# Shaping a minibinder against a bacterial truncated hemoglobin

The target was a bacterial group 1 truncated hemoglobin, a compact, mostly helical member of the globin family. The site spanned several of its helices and the loops between them, mixing aromatic and aliphatic side chains with charged ones.

Target sequence: MSSLFERIGGKPAVEAAVDLFYEKVLADNRIKHFFEGVDMKRQANHQKMFLTYAFGGAPNYPGKSMRQAHQRLVDDLGLTDEHFDAVIENLGATLKELGVADDRIGEAAAIAESTRNDVLCR

The starting binder had 68 residues and three helices, the third making most of the contacts.

Starting sequence: QEEELSVEEQLEIFREAFRSTGASEENFQRFAEEIRRDPGITEKEVILLQRLFDLLYRVLRYLFDNSQ

Computed backbone of the complex, before any changes:
């Protein structure tokens, strides 16, 4: 039995989610300034590639912390809890527009919440 | 003032993030070839990619693997 990712075309599903998510983030006055000076077409394309090839691995929810992967860069974005809340709201809106049921969006929000401290680098 | 990372700096950073997902070295090499075709990412762009990747990967992996 194939995963839903495989059944809905895998790469196109990732591409739709990334494009729509970035569209919403860029329209959100609370957080769009973090993307000033960024080539958003290039950013979105790299994110799609990154996710697509990462999905080629085994499902791995308890793998190494992404925080460990980030320790090499000097990081001074200034993200706050309010900014992260806005990001989660935009992710939820993305999933809803893609047809994800509300109870599944609630599950996704709980998963996203678990990344809060890593995304905020604290 | 934007600073561009060299392709090798980009790949080293992405290798570590990529391997945290459990993906194979072979999949990383396919990714690396795509990056070599389309480099030109700044340090800020890498930071944003990595921060949002963690969030997006965890959420999308969950939804796609656990959907009906």
């Amino acid at each position: 039995m194939s995963s839903l990712f495989e059944r809905i075309g895998g790469k196109p599903a990732v591409e739709a989610a990334v494009d729509l998510f970035y569209e919403k983030v860029l329209a959100d006055n609370r957080i769009k300034h973090f993307f000033e000076g960024v080539d958003m077409k290039r950013q979105a394309n790299h994110q799609k590639m990154f996710l697509t090839y990462a999905f080629g691995g085994a499902p791995n929810y308890p793998g190494k912390s992404m925080r460990q992967a980030h320790q090499r860069l000097v990081d001074d974005l200034g993200l706050t809890d309010e900014h992260f809340d806005a990001v989660i709201e935009n992710l939820g809106a993305t999933l809803k527009e893609l047809g994800v049921a509300d109870d599944r969006i609630g599950e996704a929000a709980a998963i996203a919440e678990s990344t809060r401290n890593d995304v905020l680098c604290r | 003032q934007e600073e561009e990372l060299s392709v090798e700096e980009q790949l080293e950073i992405f290798r570590e993030a990529f391997r945290s997902t459990g993906a194979s070295e072979e999949n990383f090499q396919r990714f690396a070839e795509e990056i070599r075709r389309d480099p030109g990412i700044t340090e800020k762009e890498v930071i944003l990619l990595q921060r949002l990747f963690d969030l997006l990967y965890r959420v999308l992996r969950y939804l796609f693997d656990n959907s009906q």

Nothing here was measured: all structures and binding effects are computational predictions. Each design swapped binder residues in the running best, which was initially the starting sequence.

## The face around target Phe50 and Phe55

The first design combined Ala23Val, in a loop, with Leu60His, in the third helix, and its predicted binding outcome was a loss. Binder Leu60 had packed against target Ala17 and Phe55, whereas histidine kept only Phe55. Val23 gave up alanine's contact with target Ala54. A polar ring may suit this hydrophobic patch poorly, though either swap could have been responsible.

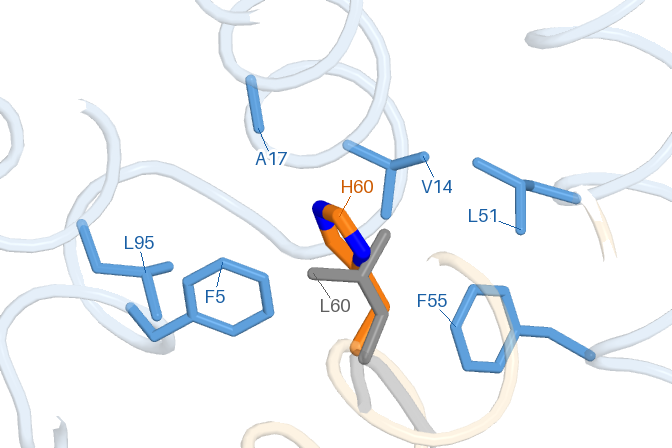
Leu60His near target Ala17 and Phe55, with the old side chain in gray, the new one in orange and target residues in blue. Only one of the repeated predictions is pictured each time, with dashes for its possible hydrogen bonds; the description keeps to bonds found in a majority of the models.

With Ser20Asn in the first helix and Phe53Leu in the third, the modelled complex seemed more loosely bound. Binder position 20 only grazed the target either way. The Phe53 ring had reached target Phe50, Leu51, Ala54 and Met66, while leucine held only Phe50, perhaps giving up contacts without any compensating improvement in fit.

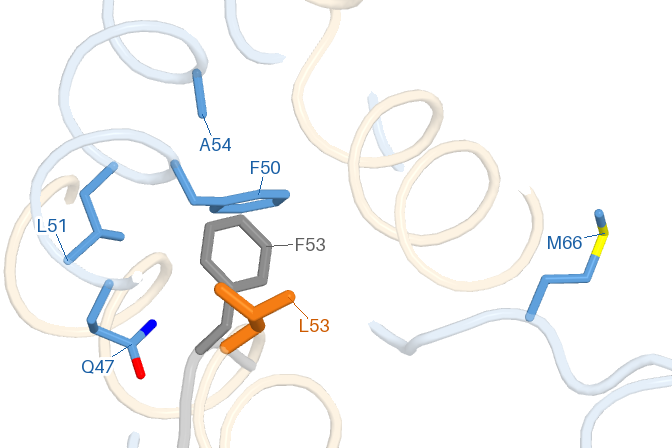
Phe53Leu beside target Phe50, Leu51, Ala54 and Met66.

Predicted affinity after Phe53Tyr and Val59Ile, both in the third helix, stood far below that of the running best. Ile59 kept valine's contacts with target Leu91, Ala108, Ile111 and Ala112, but Tyr53 retained only target Phe50. The added hydroxyl may have been hard to accommodate in nonpolar surroundings, although crowding by isoleucine could not be excluded.

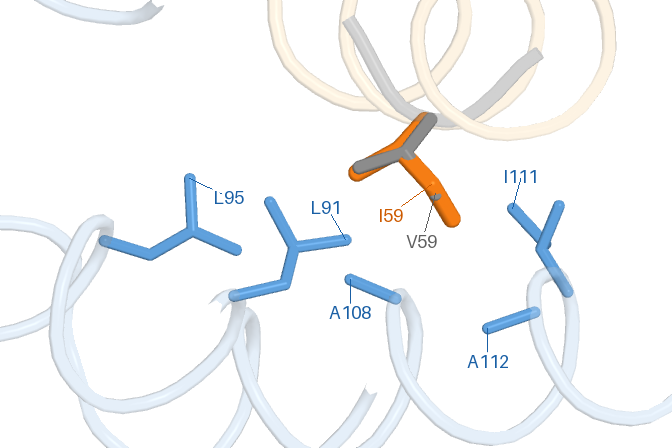
Val59Ile among target Leu91, Ala108, Ile111 and Ala112.

## The middle of the third helix

For Asp38Phe, Phe53Ala and Leu55Ile together, the predicted outcome was a gain. Binder loop position 38 lost its salt bridge to target Arg42, and Ala53 touched only target Phe50. Ile55 kept target Ala112 and exchanged Leu91 for Phe84 and Val119, while binder Leu48 and Leu49 picked up target Leu77 and Phe50, respectively. A small residue at 53 and a differently branched one at 55 may have let the helix settle more comfortably. All three swaps were carried forward.

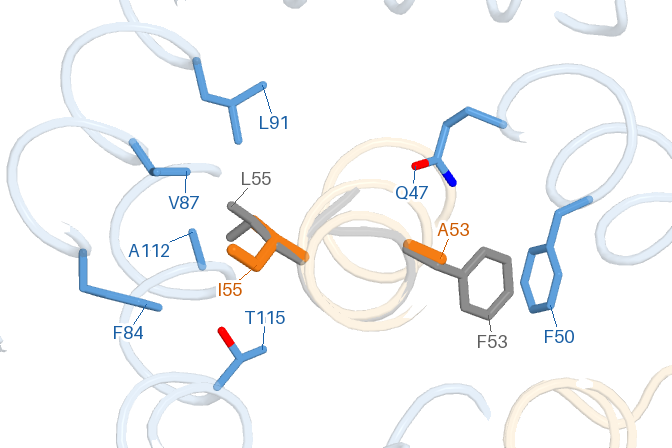
Leu55Ile and Phe53Ala, with target Phe50, Phe84, Leu91 and Ala112.

With Ile55Leu and Arg58Pro, the complex was predicted to be more loosely bound than this new running best. Leu55 returned to target Leu91 and let go of Phe84 and Val119. Pro58 touched target Ile111 instead of Thr115. Proline lacks the backbone hydrogen that sustains a helix, so distortion was as plausible a cause as the reversal at 55.

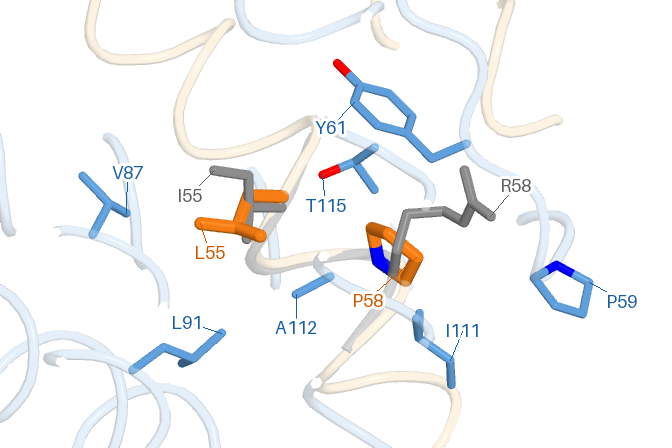
Ile55Leu and Arg58Pro near target Leu91, Ile111, Ala112 and Thr115.

Computed affinity after Asn27Gln and Tyr57Phe stood above that of the running best, and both swaps were kept. In the second helix, Gln27 rested against target Gly56, replacing asparagine's hydrogen bonds to the backbone of target Tyr53 and Gly56. Phe57 packed on target Leu51, Ala54 and Phe55 just as tyrosine had. Shedding a hydroxyl in that hydrophobic setting may have helped, as may a new salt bridge between binder Arg51 and target Asp75.

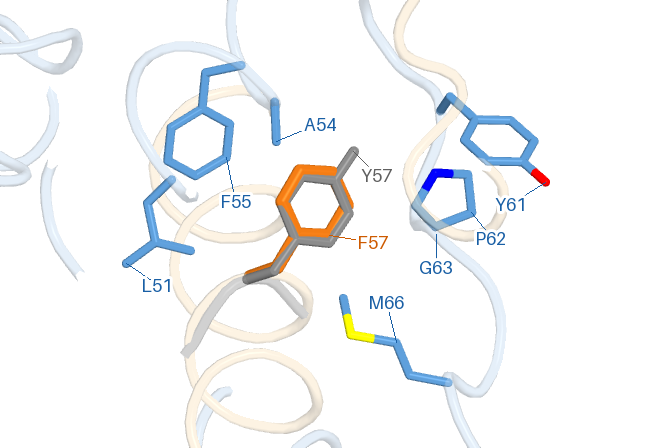
Tyr57Phe against target Leu51, Ala54 and Phe55.

## Along the target's central loop

Asp54Gly and Phe64Tyr, both in the third helix, gave a large predicted loss. Binder Asp54 had hydrogen-bonded to target His70 and the Met66 backbone and packed on Val119, whereas glycine scarcely reached the target. Binder Phe64 had nestled among target Phe5, Gly9, Ala13 and Phe55, but tyrosine touched only Gly10. The hydroxyl may have displaced the ring, and glycine may also have loosened the helix.

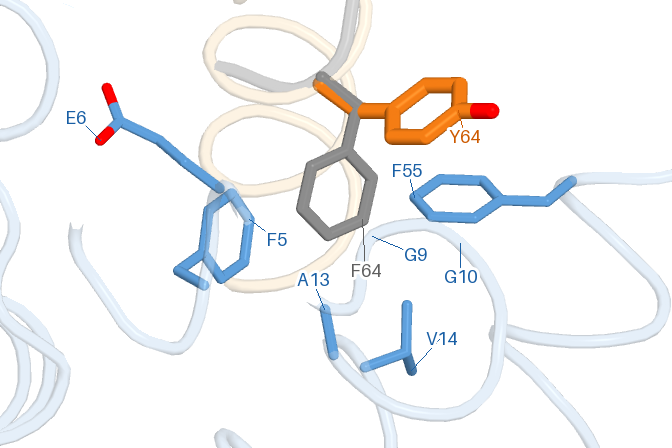
Phe64Tyr near target Phe5, Gly9, Gly10, Ala13 and Phe55.

With Glu2Leu, Gln50Ala and Ala53Trp, the modelled complex seemed far more loosely bound. Leu2, near the binder's N-terminus, found target Asp75, and binder position 50 remained marginal. Trp53 added target Leu51 and Ala54 to the Phe50 and Met66 that alanine by then touched, yet binder Leu5, Glu16 and Thr21 each lost packing. The bulky ring may have wedged the partners apart, a reminder that extra local contact can cost fit elsewhere.

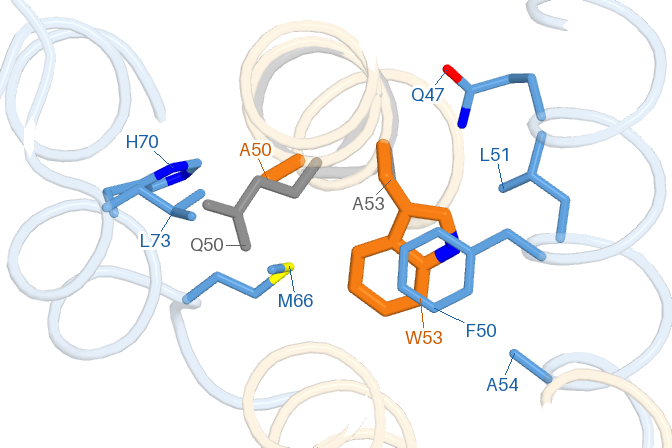
Ala53Trp and Gln50Ala, with target Phe50, Leu51, Ala54, Met66 and His70.

Predicted affinity after Glu34Asp and Arg58Ala fell far below that of the running best. Both swaps shortened a side chain. Asp34, in the second helix, largely withdrew from target Met49, as Ala58 did from target Thr115. Binder Ala17 and Ser20 also lost target Met66, suggesting that the effects of the shorter side chains spread to the first helix.

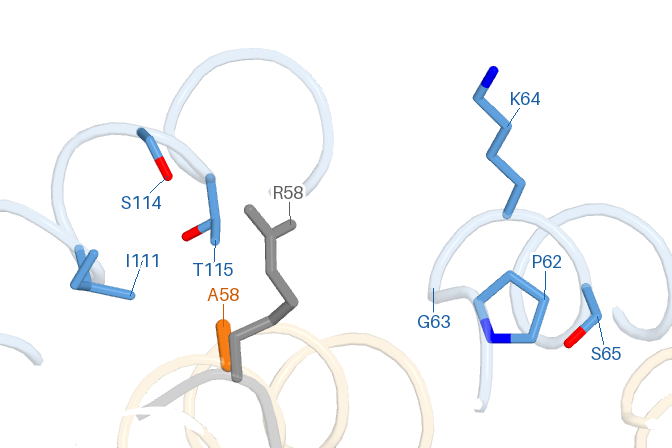
Arg58Ala near target Lys64, Ser65, Ile111 and Thr115.

The computed outcome for Asp54Ser and Asp65Gly was a large loss. Ser54 still packed on target Met66 but made neither of aspartate's hydrogen bonds. Near the end of the third helix, Gly65 abandoned both packing and a hydrogen bond to the backbone of target Asn60. Removing polar anchors at both places may have been too much, but their shares of the loss could not be separated.

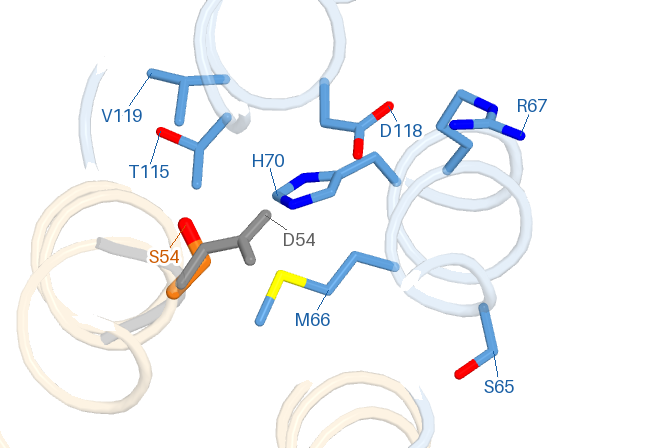
Asp54Ser beside target Met66, His70 and Val119.

## The third helix and its flanking contacts

With Glu45Ala and Leu52Lys, the complex was predicted to be far more loosely bound, and no reliable arrangement emerged from which to read new contacts. Binder Glu45 had formed a salt bridge with target Arg42 and a hydrogen bond to the Asp39 backbone. Binder Leu52 had sat against target Phe21, Tyr22 and Phe35. Burying a charge among those rings would probably be costly, especially with a polar anchor also gone.

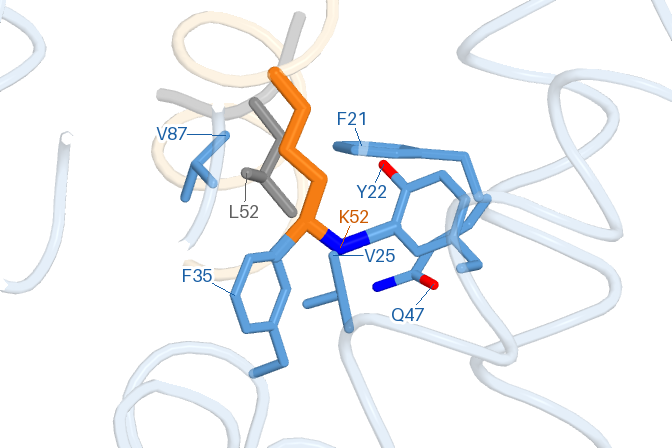
Leu52Lys near target Phe21, Tyr22 and Phe35.

Expected affinity after Glu16Lys and Arg61Gln stood far below that of the running best. In the first helix, Lys16 touched target Gln71 and forfeited glutamate's salt bridge to target Arg72, which a positive charge would tend to repel. Gln61 kept target Phe55 but lost arginine's packing on target Tyr61 and its hydrogen bonds to the backbone of target Ala58 and Tyr61. Both swaps removed plausible anchors.

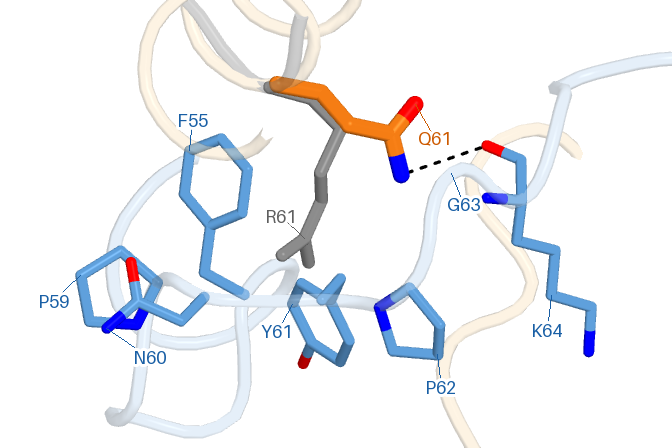
Arg61Gln beside target Phe55, Pro59 and Tyr61.

Ile41Lys and Ile47Leu produced a predicted gain, and both were carried forward. In the loop before the third helix, isoleucine had hardly engaged the target, but Lys41 hydrogen-bonded to target Gln43 and His46 despite the like charge of nearby Arg42. Leu47 kept target Leu73 and Leu77 and left Asp75, while binder Val46 and Leu48 gained packing on those leucines. Either the new hydrogen bonds or a better hydrophobic fit could have explained the result.

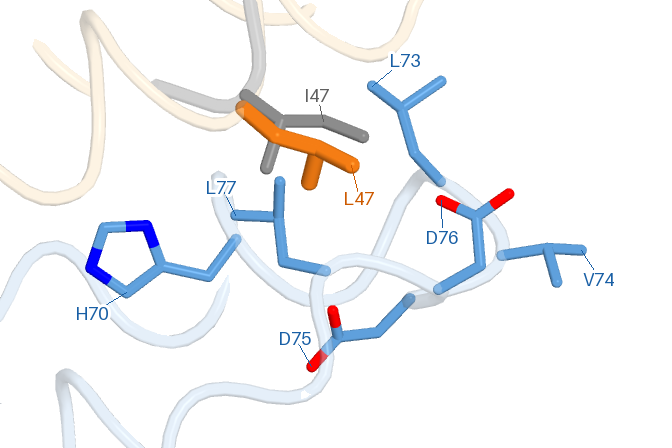
Ile47Leu near target Leu73, Asp75 and Leu77.

With Leu47Tyr, Leu56Thr and Arg61Tyr, all in the third helix, predicted binding was far looser, and the binder's placement was too uncertain to assign contacts. Binder Leu47 had packed on target Leu73 and Leu77, binder Leu56 on target Phe21, Gln47 and Leu51, and binder Arg61 on target Phe55 and Tyr61. The swaps put hydroxyls at both leucine positions and removed arginine's hydrogen bond to the Phe55 backbone, so no single cause stood out.

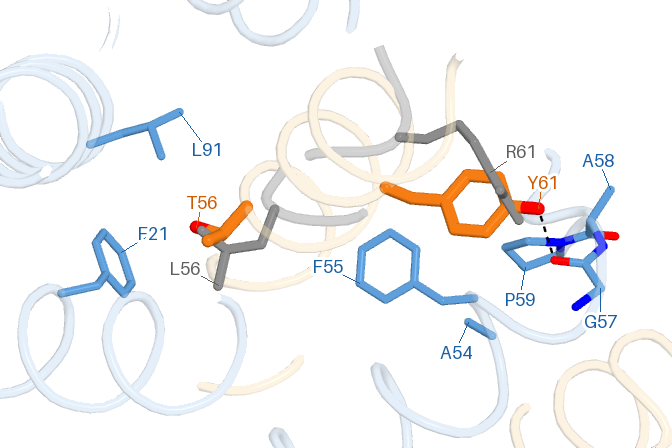
Arg61Tyr and Leu56Thr, with target Phe21, Phe55 and Pro59.

## Around target Met66 and His70

Computed affinity after Ile13Tyr and Arg58Glu lay far below that of the running best. Binder Ile13, in the first helix, had packed on target Ala69, Arg72 and Leu73, while tyrosine made no lasting contact. Glu58 kept target Thr115 and traded a hydrogen bond to the target Lys64 backbone for bonds to Ser65 and the Met66 backbone. Binder Glu16, Ala17 and Ser20 also lost contacts, suggesting that the first helix had been unseated.

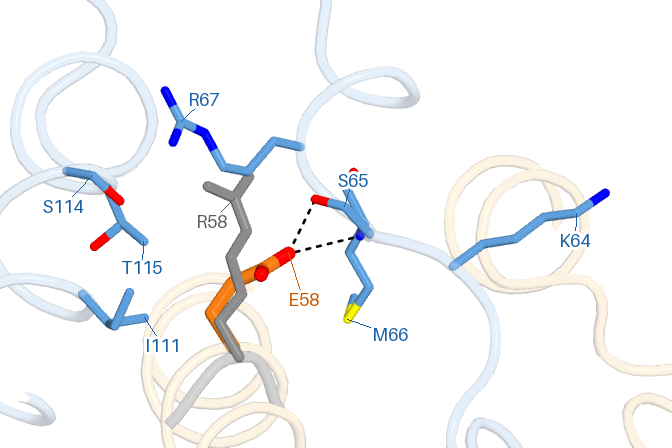
Arg58Glu near target Lys64, Ser65, Met66 and Thr115.

The predicted outcome for Lys41Glu and Asp54Ser was a wash, so the running best stayed. Glu41 exchanged lysine's hydrogen bonds for a salt bridge with target Arg42, while Ser54 lost its hold on target Met66, His70 and Val119. The salt bridge may have offset that loss. Alternatively, Asp54 mattered less than its contacts implied, and Asp65Gly had driven the earlier result with serine.

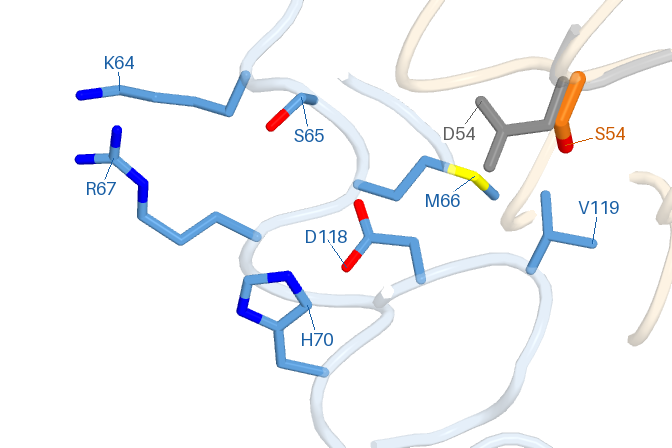
Asp54Ser near target Met66, His70, Asp118 and Val119.

## The assembled interface

The best design overall carried Asn27Gln, Asp38Phe, Ile41Lys, Ile47Leu, Phe53Ala, Leu55Ile and Tyr57Phe. It was predicted to bind far better than the start, with a confidently modelled interface.

Final sequence: QEEELSVEEQLEIFREAFRSTGASEEQFQRFAEEIRRFPGKTEKEVLLLQRLADILFRVLRYLFDNSQ

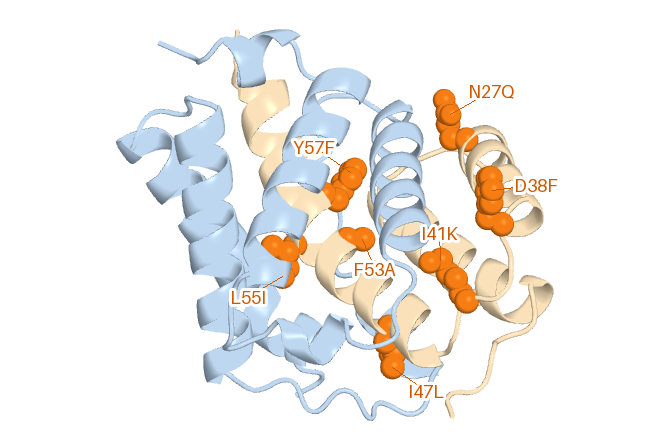
The whole final complex, with the target in pale blue, the binder in pale orange and side chains that differ from the start as orange spheres.

## What this target wants

The predictions favor a third helix with a closely fitted hydrophobic face: leucines at binder positions 47, 52, 56 and 60, isoleucine at 55, valine at 59, and phenylalanines at 57 and 64. These meet a target surface that includes Phe21, Phe35, Leu51, Phe55, Leu73, Phe84 and Leu91. At binder position 53, beside target Phe50, alanine was the only replacement found in an improved design. Binder Ile13 adds packing from the first helix.

Around that core, the predictions favor binder Glu16 facing target Arg72, binder Glu45 facing target Arg42, and binder Arg58, Arg61 and Asp65 bonding to the target's loop and adjoining backbone. Binder position 41 appears to accept either charge if it finds a polar partner, and Asp54 is well connected but may be replaceable.

They argue against charges or extra hydroxyls on the hydrophobic face, a bulky tryptophan at 53, and proline or glycine within the third helix. Because every design changed several residues at once, these preferences are inferences from combinations of swaps.